Client: The target is a regulatory helix-turn-helix LysR family protein from Microbacterium: MVDLGVLKTFIAVIDTGSVVAAARERGYSPAAVSRQMAWLQRRLDVRFFEPAGRSIRPTTDALEFALRARELVDEVDRFERYSRRFSAARDRA

The starting nanobody, numbered sequentially, is: QVQLVESGGGLVQPGRSLRLSCAASGYTSGIRLTAWYRQAPGKQRELVASIRADGDTIYADSVKGRFTISRDNGKNTVYLQMNSLKPEDTAVYYCNVNSGRYWGQGTQVTVSS

The two are predicted to dock like this:
Amino acid sequence: MVDLGVLKTFIAVIDTGSVVAAARERGYSPAAVSRQMAWLQRRLDVRFFEPAGRSIRPTTDALEFALRARELVDEVDRFERYSRRFSAARDRA
Amino acid sequence: QVQLVESGGGLVQPGRSLRLSCAASGYTSGIRLTAWYRQAPGKQRELVASIRADGDTIYADSVKGRFTISRDNGKNTVYLQMNSLKPEDTAVYYCNVNSGRYWGQGTQVTVSS
């Protein structure tokens, strides 16, 4: 099963174009980000990244996947906010 | 937190040019990636071009050599220059920031005789 944390890291890599920048945003080491990206590509048997000098370049598959991944991440965020409101309302009761 | 306003769409004849603009406001310092997508009736939304904050660009094969994406950081605006327009370029063009996080409302481009 694809991990939500790995999807958030993937989106950060796509948006920034940098393993180091994504690592800083996600609170991981660059090595951990690289392992998450390798795991994701192996899990799905899809290539998302190509080397581009000192940076990485997403494939068109990566850009497409990121749009769908963002939708899922956003829906989970909405549910988590609902869950906190659900709990808070019952504490006041 | 980011509002996007597209402009510059319209009706043009084949072979002509249009320039689309995507003006961003709000928390613009968080913009990492801006892209144009398009969707024709009955088709899936597809990438047209993207530009990262570091200036790296990606183009769909169908528009390479005809379209140019660029940015004016002073105005928080990303442009799509569309040259040599074809009927198959007819679509609603959407501005997108950070891989689907923020979308504009879209601007219609129609290429017809």

Consultant: Every structure and binding outcome here is a prediction from modelled complexes, not a measurement.

Client: Might the candidate with p.Asn96Pro and p.Asn98Ser be expected to bind the target more poorly?

Consultant: Yes, far poorer binding is expected, with no reliable docked arrangement. In the binder's CDR3, Asn96 grazes target Leu67, and Asn98's backbone hydrogen-bonds to target Arg70. Proline restricts the backbone and may distort this loop, though either mutation could be responsible.

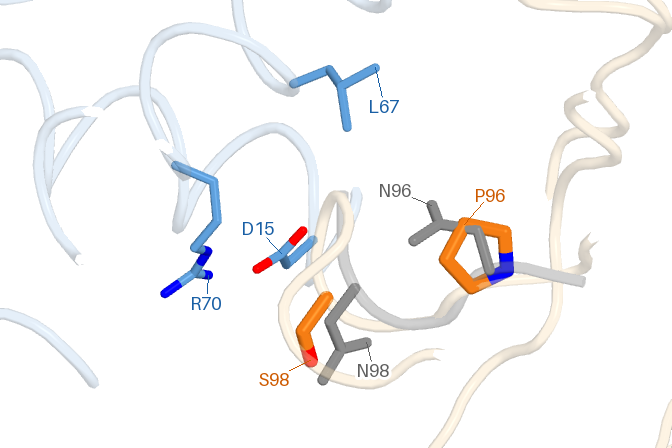
Close-up of p.Asn96Pro and p.Asn98Ser with target Asp15, Leu67 and Arg70, showing old side chains gray, new ones orange and target residues blue. The close-ups each come from a single predicted structure, whose polar contacts are dashed; the description keeps to bonds found in a majority of the models.

Client: What's the verdict on p.Arg52Lys, p.Ile58Thr and p.Arg101Phe?

Consultant: Unfavourable: predicted binding is much weaker, with no dependable complex. In CDR2, Arg52 rests on target Gly17, and Ile58 on target Arg57, Pro58 and Leu63. Smaller, polar threonine may cover that patch poorly. Any benefit from removing the positive charge of CDR3's Arg101 beside target Arg70 is hidden.

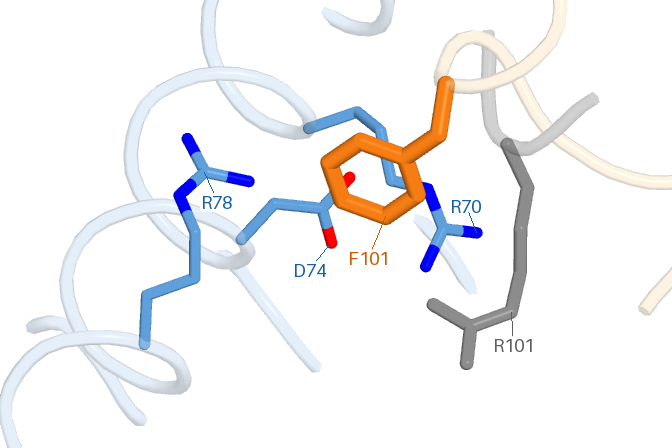
p.Arg101Phe overlaid on the parent's pose, with target Arg70, Asp74 and Arg78.

Client: I'd welcome your opinion on whether p.Arg32Ala with p.Ser99Asp pushes affinity up or down.

Consultant: Sharply down, by prediction, and the docking is uncertain. Alanine cannot keep the salt bridge from CDR1's Arg32 to target Glu25. CDR3's Ser99 hydrogen-bonds to target Asp15, which would probably repel an aspartate.

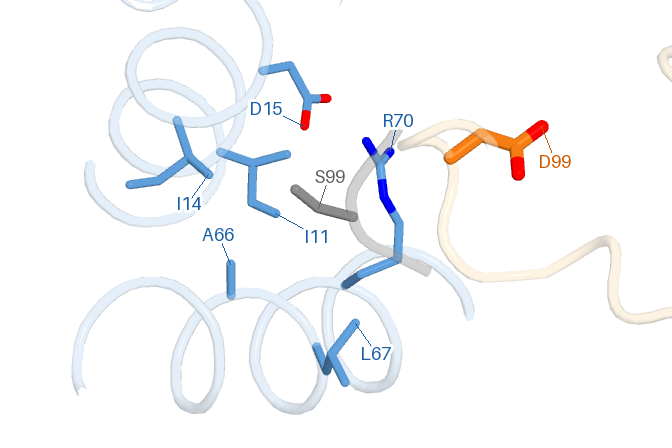
p.Ser99Asp overlaid on the parent's pose, with target residues including Asp15, Ala66 and Arg70.

Client: Is p.Arg32Lys with p.Asp54Asn something I'd regret ordering?

Consultant: No, predicted binding improves, and this becomes the parent sequence. Lys32 keeps the bridge to target Glu25 and contact with Asp15, but leaves Thr16. CDR2 position 54 has no lasting contact either way. Binder Arg52 gains a hydrogen bond to target Ile14's backbone and contact with Pro58, and binder Ser99 meets target Ala66. These gains may outweigh binder Asp56's lost bridge to target Arg57.

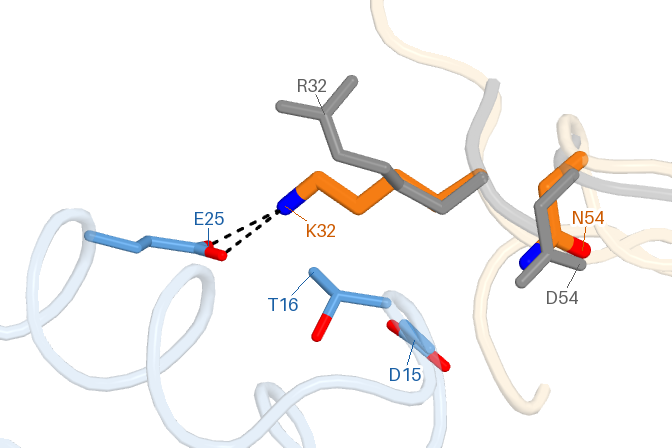
p.Arg32Lys and p.Asp54Asn with target Asp15, Thr16 and Glu25.

Client: Would p.Leu33Tyr, p.Arg52Phe and p.Ser99Tyr be a gain or a loss?

Consultant: A large predicted loss, with no convincing placement. CDR1's Leu33 and CDR3's Ser99 both touch target Asp15, where tyrosines may be too bulky. Phenylalanine also lacks a side-chain donor to replace Arg52's hydrogen bond to target Ile14.

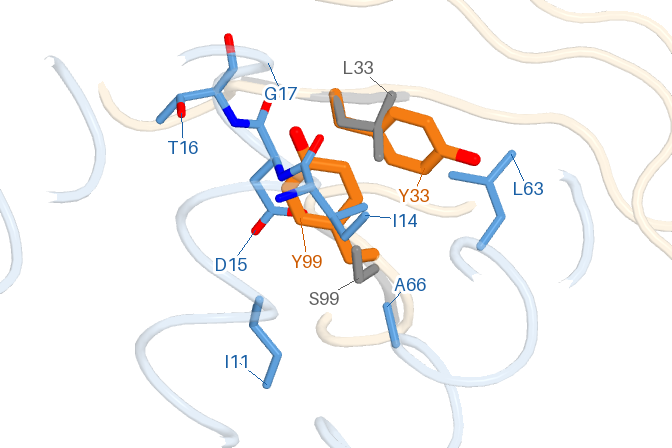
p.Leu33Tyr and p.Ser99Tyr overlaid on the parent's pose, with target residues including Ile14, Asp15 and Ala66.

Client: Is binding worse or better with p.Arg52Trp and p.Asp56Ser?

Consultant: Better, as modelled, so both join the parent sequence. Trp52 keeps the bond to target Ile14's backbone and contact with Pro58, trading Gly17 for Thr16 and Leu63. Its ring offers both a hydrogen-bond donor and a broad nonpolar face, plausibly suiting this patch. Binder Leu33 also reaches target Ile14. CDR2 position 56 has no stable contact before or after, though its contribution isn't isolated.

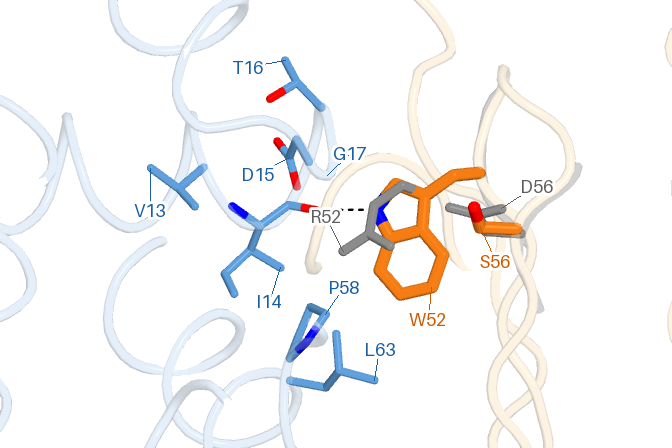
p.Arg52Trp and p.Asp56Ser with target residues including Ile14, Thr16, Pro58 and Leu63.

Client: Might p.Asn98Ile with p.Gly100Glu be expected to bind more poorly?

Consultant: Yes, much poorer binding is expected, and no trustworthy complex emerges. Asn98 bonds to target Arg70 through its backbone, while Gly100 skims target Leu67 and Arg70. Adding a branched side chain and removing glycine's flexibility may disturb CDR3's shape.

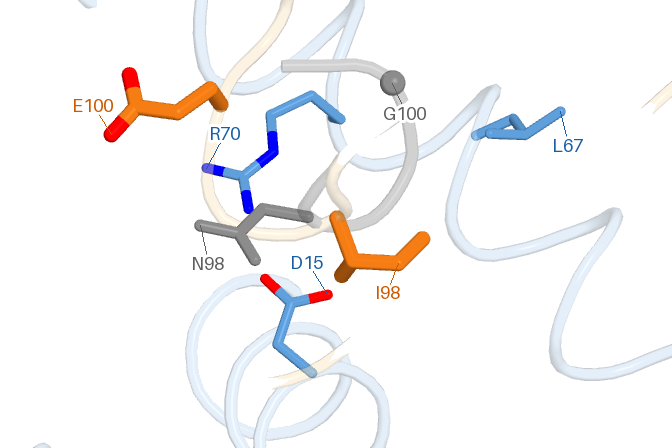
p.Asn98Ile and p.Gly100Glu overlaid on the parent's pose, with target Asp15, Leu67 and Arg70.

Client: What's the verdict on p.Ala53Gly and p.Arg101Leu?

Consultant: Neutral. Predicted binding is about the same, so the parent sequence stays. Leu101 still lies against target Arg70, without arginine's like charge. CDR2 position 53 remains out of steady contact, and binder Ile58 loses target Pro58.

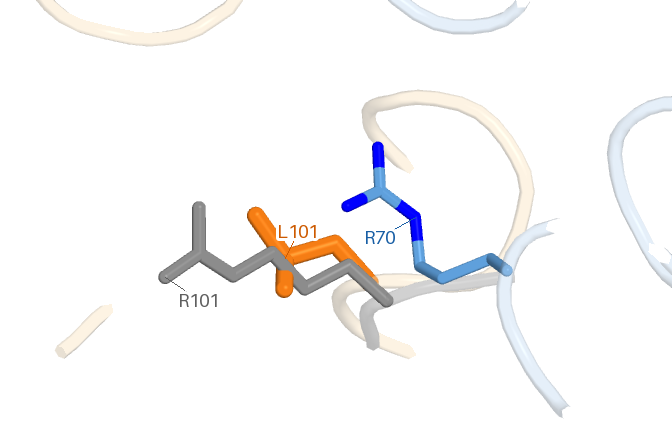
p.Arg101Leu with target Arg70.

Client: Does p.Thr57Val with p.Arg101Leu push affinity up or down?

Consultant: Neither direction, the predictions suggest. In CDR2, Val57 keeps threonine's hydrogen bond to target Arg57, understandably, since it comes from the binder's backbone. Leu101 again removes the like charge beside target Arg70 without evident benefit.

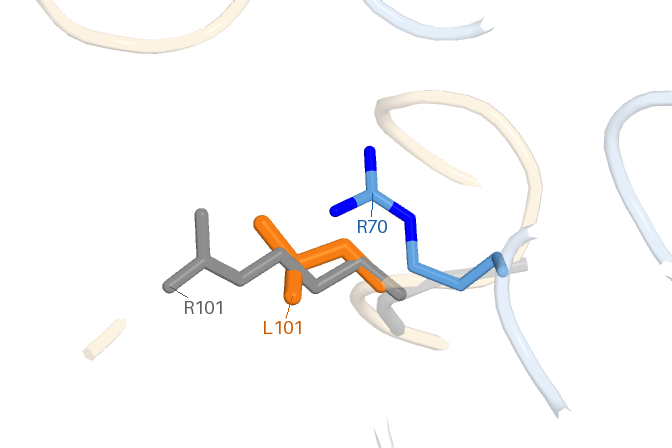
p.Arg101Leu beside target Arg70.

Client: Would I regret ordering p.Ala53Gly, p.Thr57Val and p.Arg101Leu together?

Consultant: Not really; expected binding is essentially unchanged, and none is carried forward. Gly53 makes no lasting contact, and Leu101 stays on target Arg70. Val57 now only brushes target Arg57, suggesting that hydrogen bond is dispensable.

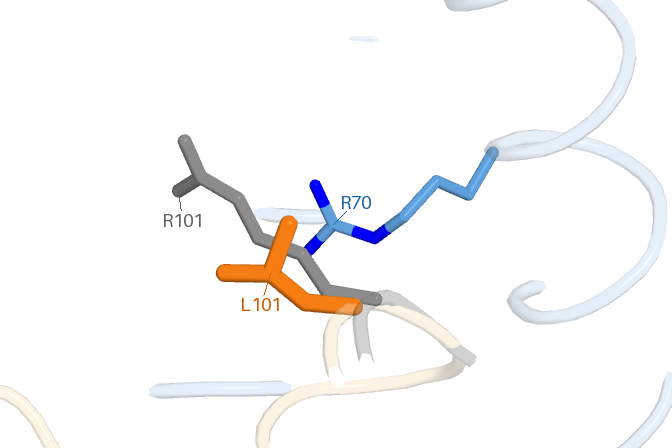
Target Arg70 with p.Arg101Leu.

Client: Would p.Thr28Ile, p.Ser50Gly and p.Arg101Leu be a gain or a loss?

Consultant: A predicted gain, making this the parent sequence. CDR1 position 28 has no steady contact either way, and Leu101 keeps target Arg70. In CDR2, glycine removes Ser50's faint touch on target Leu63, perhaps making room: binder Leu33 now meets Leu63, and framework Tyr37 hydrogen-bonds to its backbone. Binder Lys32 gains target Thr16, while binder Ile58 leaves target Arg57 and Pro58. Earlier Leu101 candidates were neutral, so the other mutations probably matter, separately or in combination.

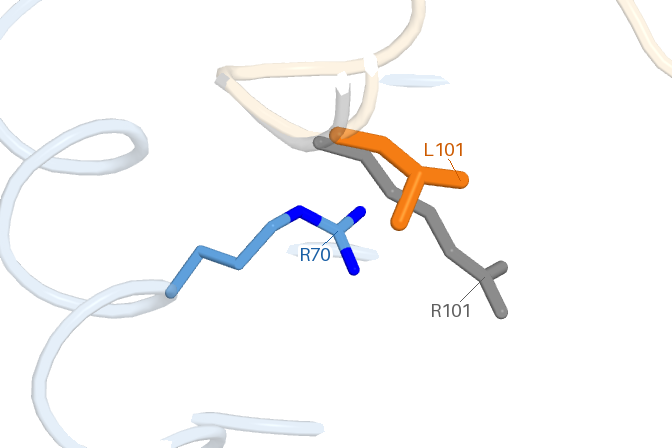
p.Arg101Leu next to target Arg70.

Client: Is binding worse or better with p.Ile58Met and p.Asn98Arg?

Consultant: Far worse, by prediction. Met58 keeps isoleucine's contacts with target Thr59, Thr60 and Leu63. Arg98 adds a salt bridge to target Asp15 but brings positive charge near target Arg70. Binder Leu33 gains a backbone bond with Asp15 yet loses target Ile14, and framework Tyr37 and Leu47 lose their bonds to target Leu63 and Glu64. The new bridge apparently cannot offset the poorer fit.

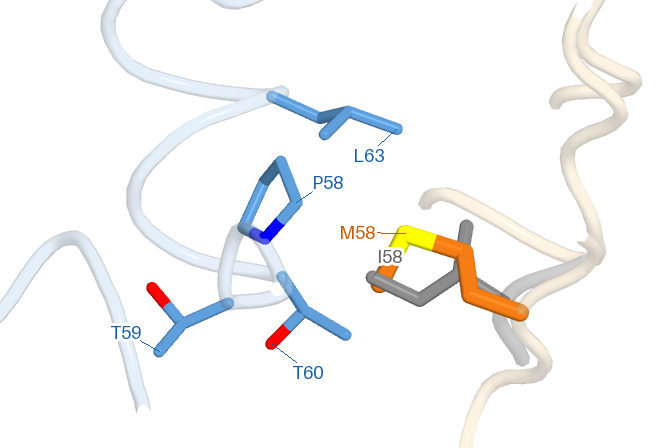
p.Ile58Met with target Pro58, Thr59, Thr60 and Leu63.

Client: Might p.Leu33Lys, p.Gly100Glu and p.Leu101Thr be expected to bind more poorly?

Consultant: Yes, poorer binding is expected. Lys33 bridges to target Asp15 but gives up Leu63, and binder Tyr37 loses its bond there too. Glu100, like glycine, hardly meets the target. Thr101 keeps target Arg70, adding contact with Glu71 and a hydrogen bond to Asp74. The fit around Leu63 may matter more than these polar additions.

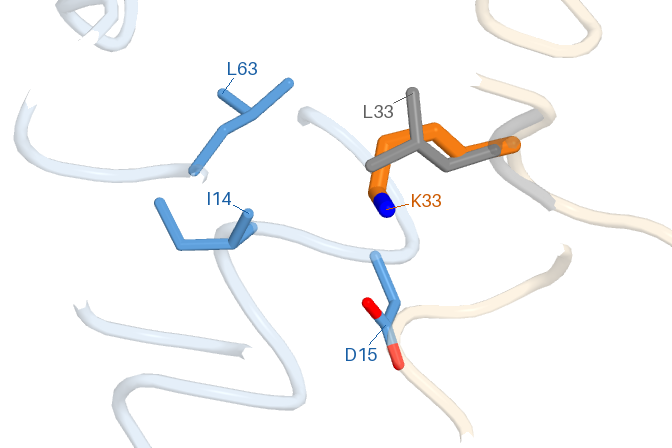
p.Leu33Lys with target Ile14, Asp15 and Leu63.

Client: What's the verdict on p.Trp52Tyr, p.Ser56Glu and p.Ser99Trp?

Consultant: Very unfavourable for predicted binding, with no credible docking. Ser99 bonds to target Asp15 and Arg70 while touching Ala66, a space probably too tight for tryptophan. Tyrosine may also cover less of Trp52's patch, while Ser56 has no lasting contact to lose.

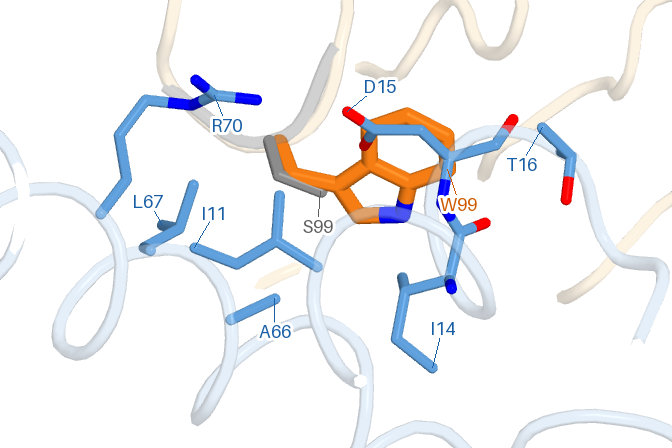
p.Ser99Trp overlaid on the parent's pose, with target residues including Asp15, Ala66 and Arg70.

Client: Does p.Ile58Ser with p.Asn98His push affinity up or down?

Consultant: Well down, as computed. Ser58 hydrogen-bonds to target Pro58's backbone but abandons isoleucine's contacts with Thr59, Thr60 and Leu63. Binder Trp52 also loses target Thr16. His98 keeps asparagine's contacts, so lost nonpolar coverage is the more visible explanation, though histidine may contribute.

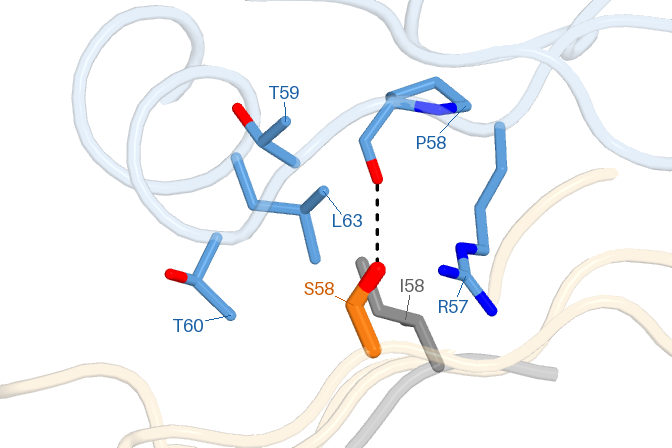
p.Ile58Ser with target Arg57, Pro58, Thr59, Thr60 and Leu63.

Client: Are p.Gly50Ser, p.Trp52Tyr and p.Leu101Glu something I'd regret ordering?

Consultant: Probably; predicted binding gets worse. Tyr52 keeps the bond to target Ile14 but shifts toward Asp15, leaving Pro58 and Leu63. Ser50 grazes Leu63 again, and binder Leu33 loses it. Glu101 touches target Arg70 without forming a salt bridge. Thinner coverage of Leu63 is again a plausible cause.

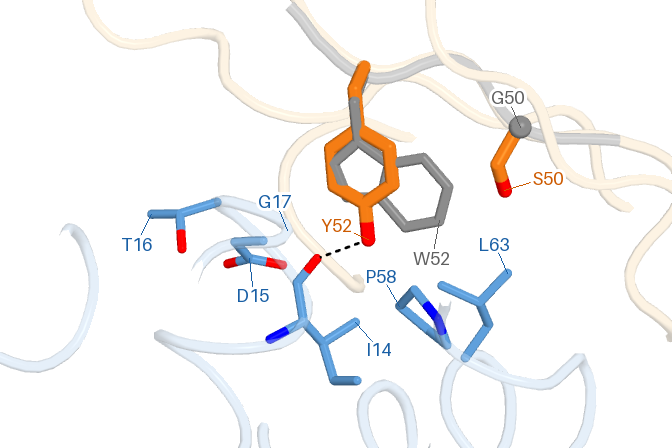
p.Gly50Ser and p.Trp52Tyr with target residues including Ile14, Asp15, Pro58 and Leu63.

Client: Would p.Leu33Tyr, p.Asn96Asp and p.Ser99Leu be a gain or a loss?

Consultant: A large predicted loss. Leu99 touches target Ile14, Asp15 and Ala66 but forfeits serine's hydrogen bonds to Asp15 and Arg70. Tyr33 keeps only target Leu63, losing Ile14 and Asp15, and Asp96 drifts from target Leu67. Binder Lys32 gains a bridge to Asp15, which seemingly cannot compensate.

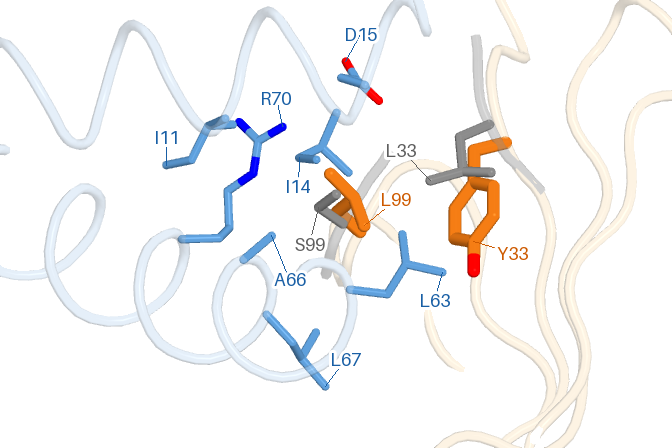
p.Leu33Tyr and p.Ser99Leu with target residues including Ile14, Asp15, Leu63 and Arg70.

Client: Which design comes out best?

Consultant: The one carrying p.Thr28Ile, p.Arg32Lys, p.Ser50Gly, p.Arg52Trp, p.Asp54Asn, p.Asp56Ser and p.Arg101Leu. It is predicted to bind far better than the start, with a confidently modelled interface: QVQLVESGGGLVQPGRSLRLSCAASGYISGIKLTAWYRQAPGKQRELVAGIWANGSTIYADSVKGRFTISRDNGKNTVYLQMNSLKPEDTAVYYCNVNSGLYWGQGTQVTVSS

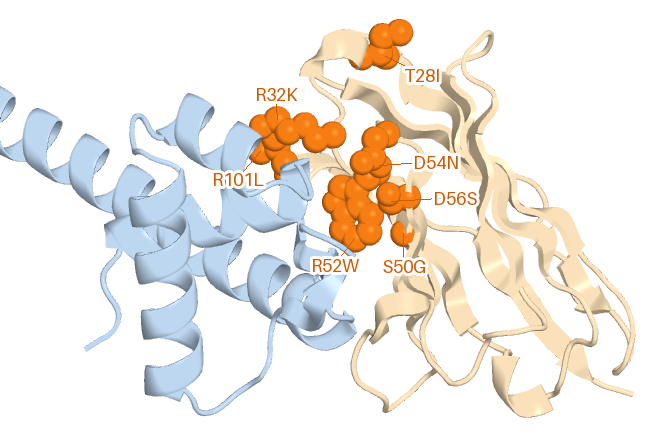
The whole final complex, with the target pale blue, the binder pale orange and side chains that differ from the start as orange spheres.

Client: What does this target want from a binder?

Consultant: The predictions favour nonpolar coverage of target Leu63 and its neighbours, supplied by binder Leu33, Trp52, Ile58 and framework Leu47, with Gly50 possibly making room. Framework Tyr37 and Trp103 cover target Leu67. They also favour well-placed polar groups on the binder: a donor at 52 for target Ile14's backbone, positive charge at 32 for Glu25, and Asn98 and small Ser99 against Asp15 and Arg70. Leucine at binder position 101 is tolerated beside Arg70.

They disfavour candidates with bulk or negative charge at binder position 99, replacements for Asn98 or Leu33, or small polar residues at 58. New salt bridges to target Asp15 don't rescue predicted binding when the surrounding fit deteriorates. Because the mutations always come in groups, each single-position preference remains an inference.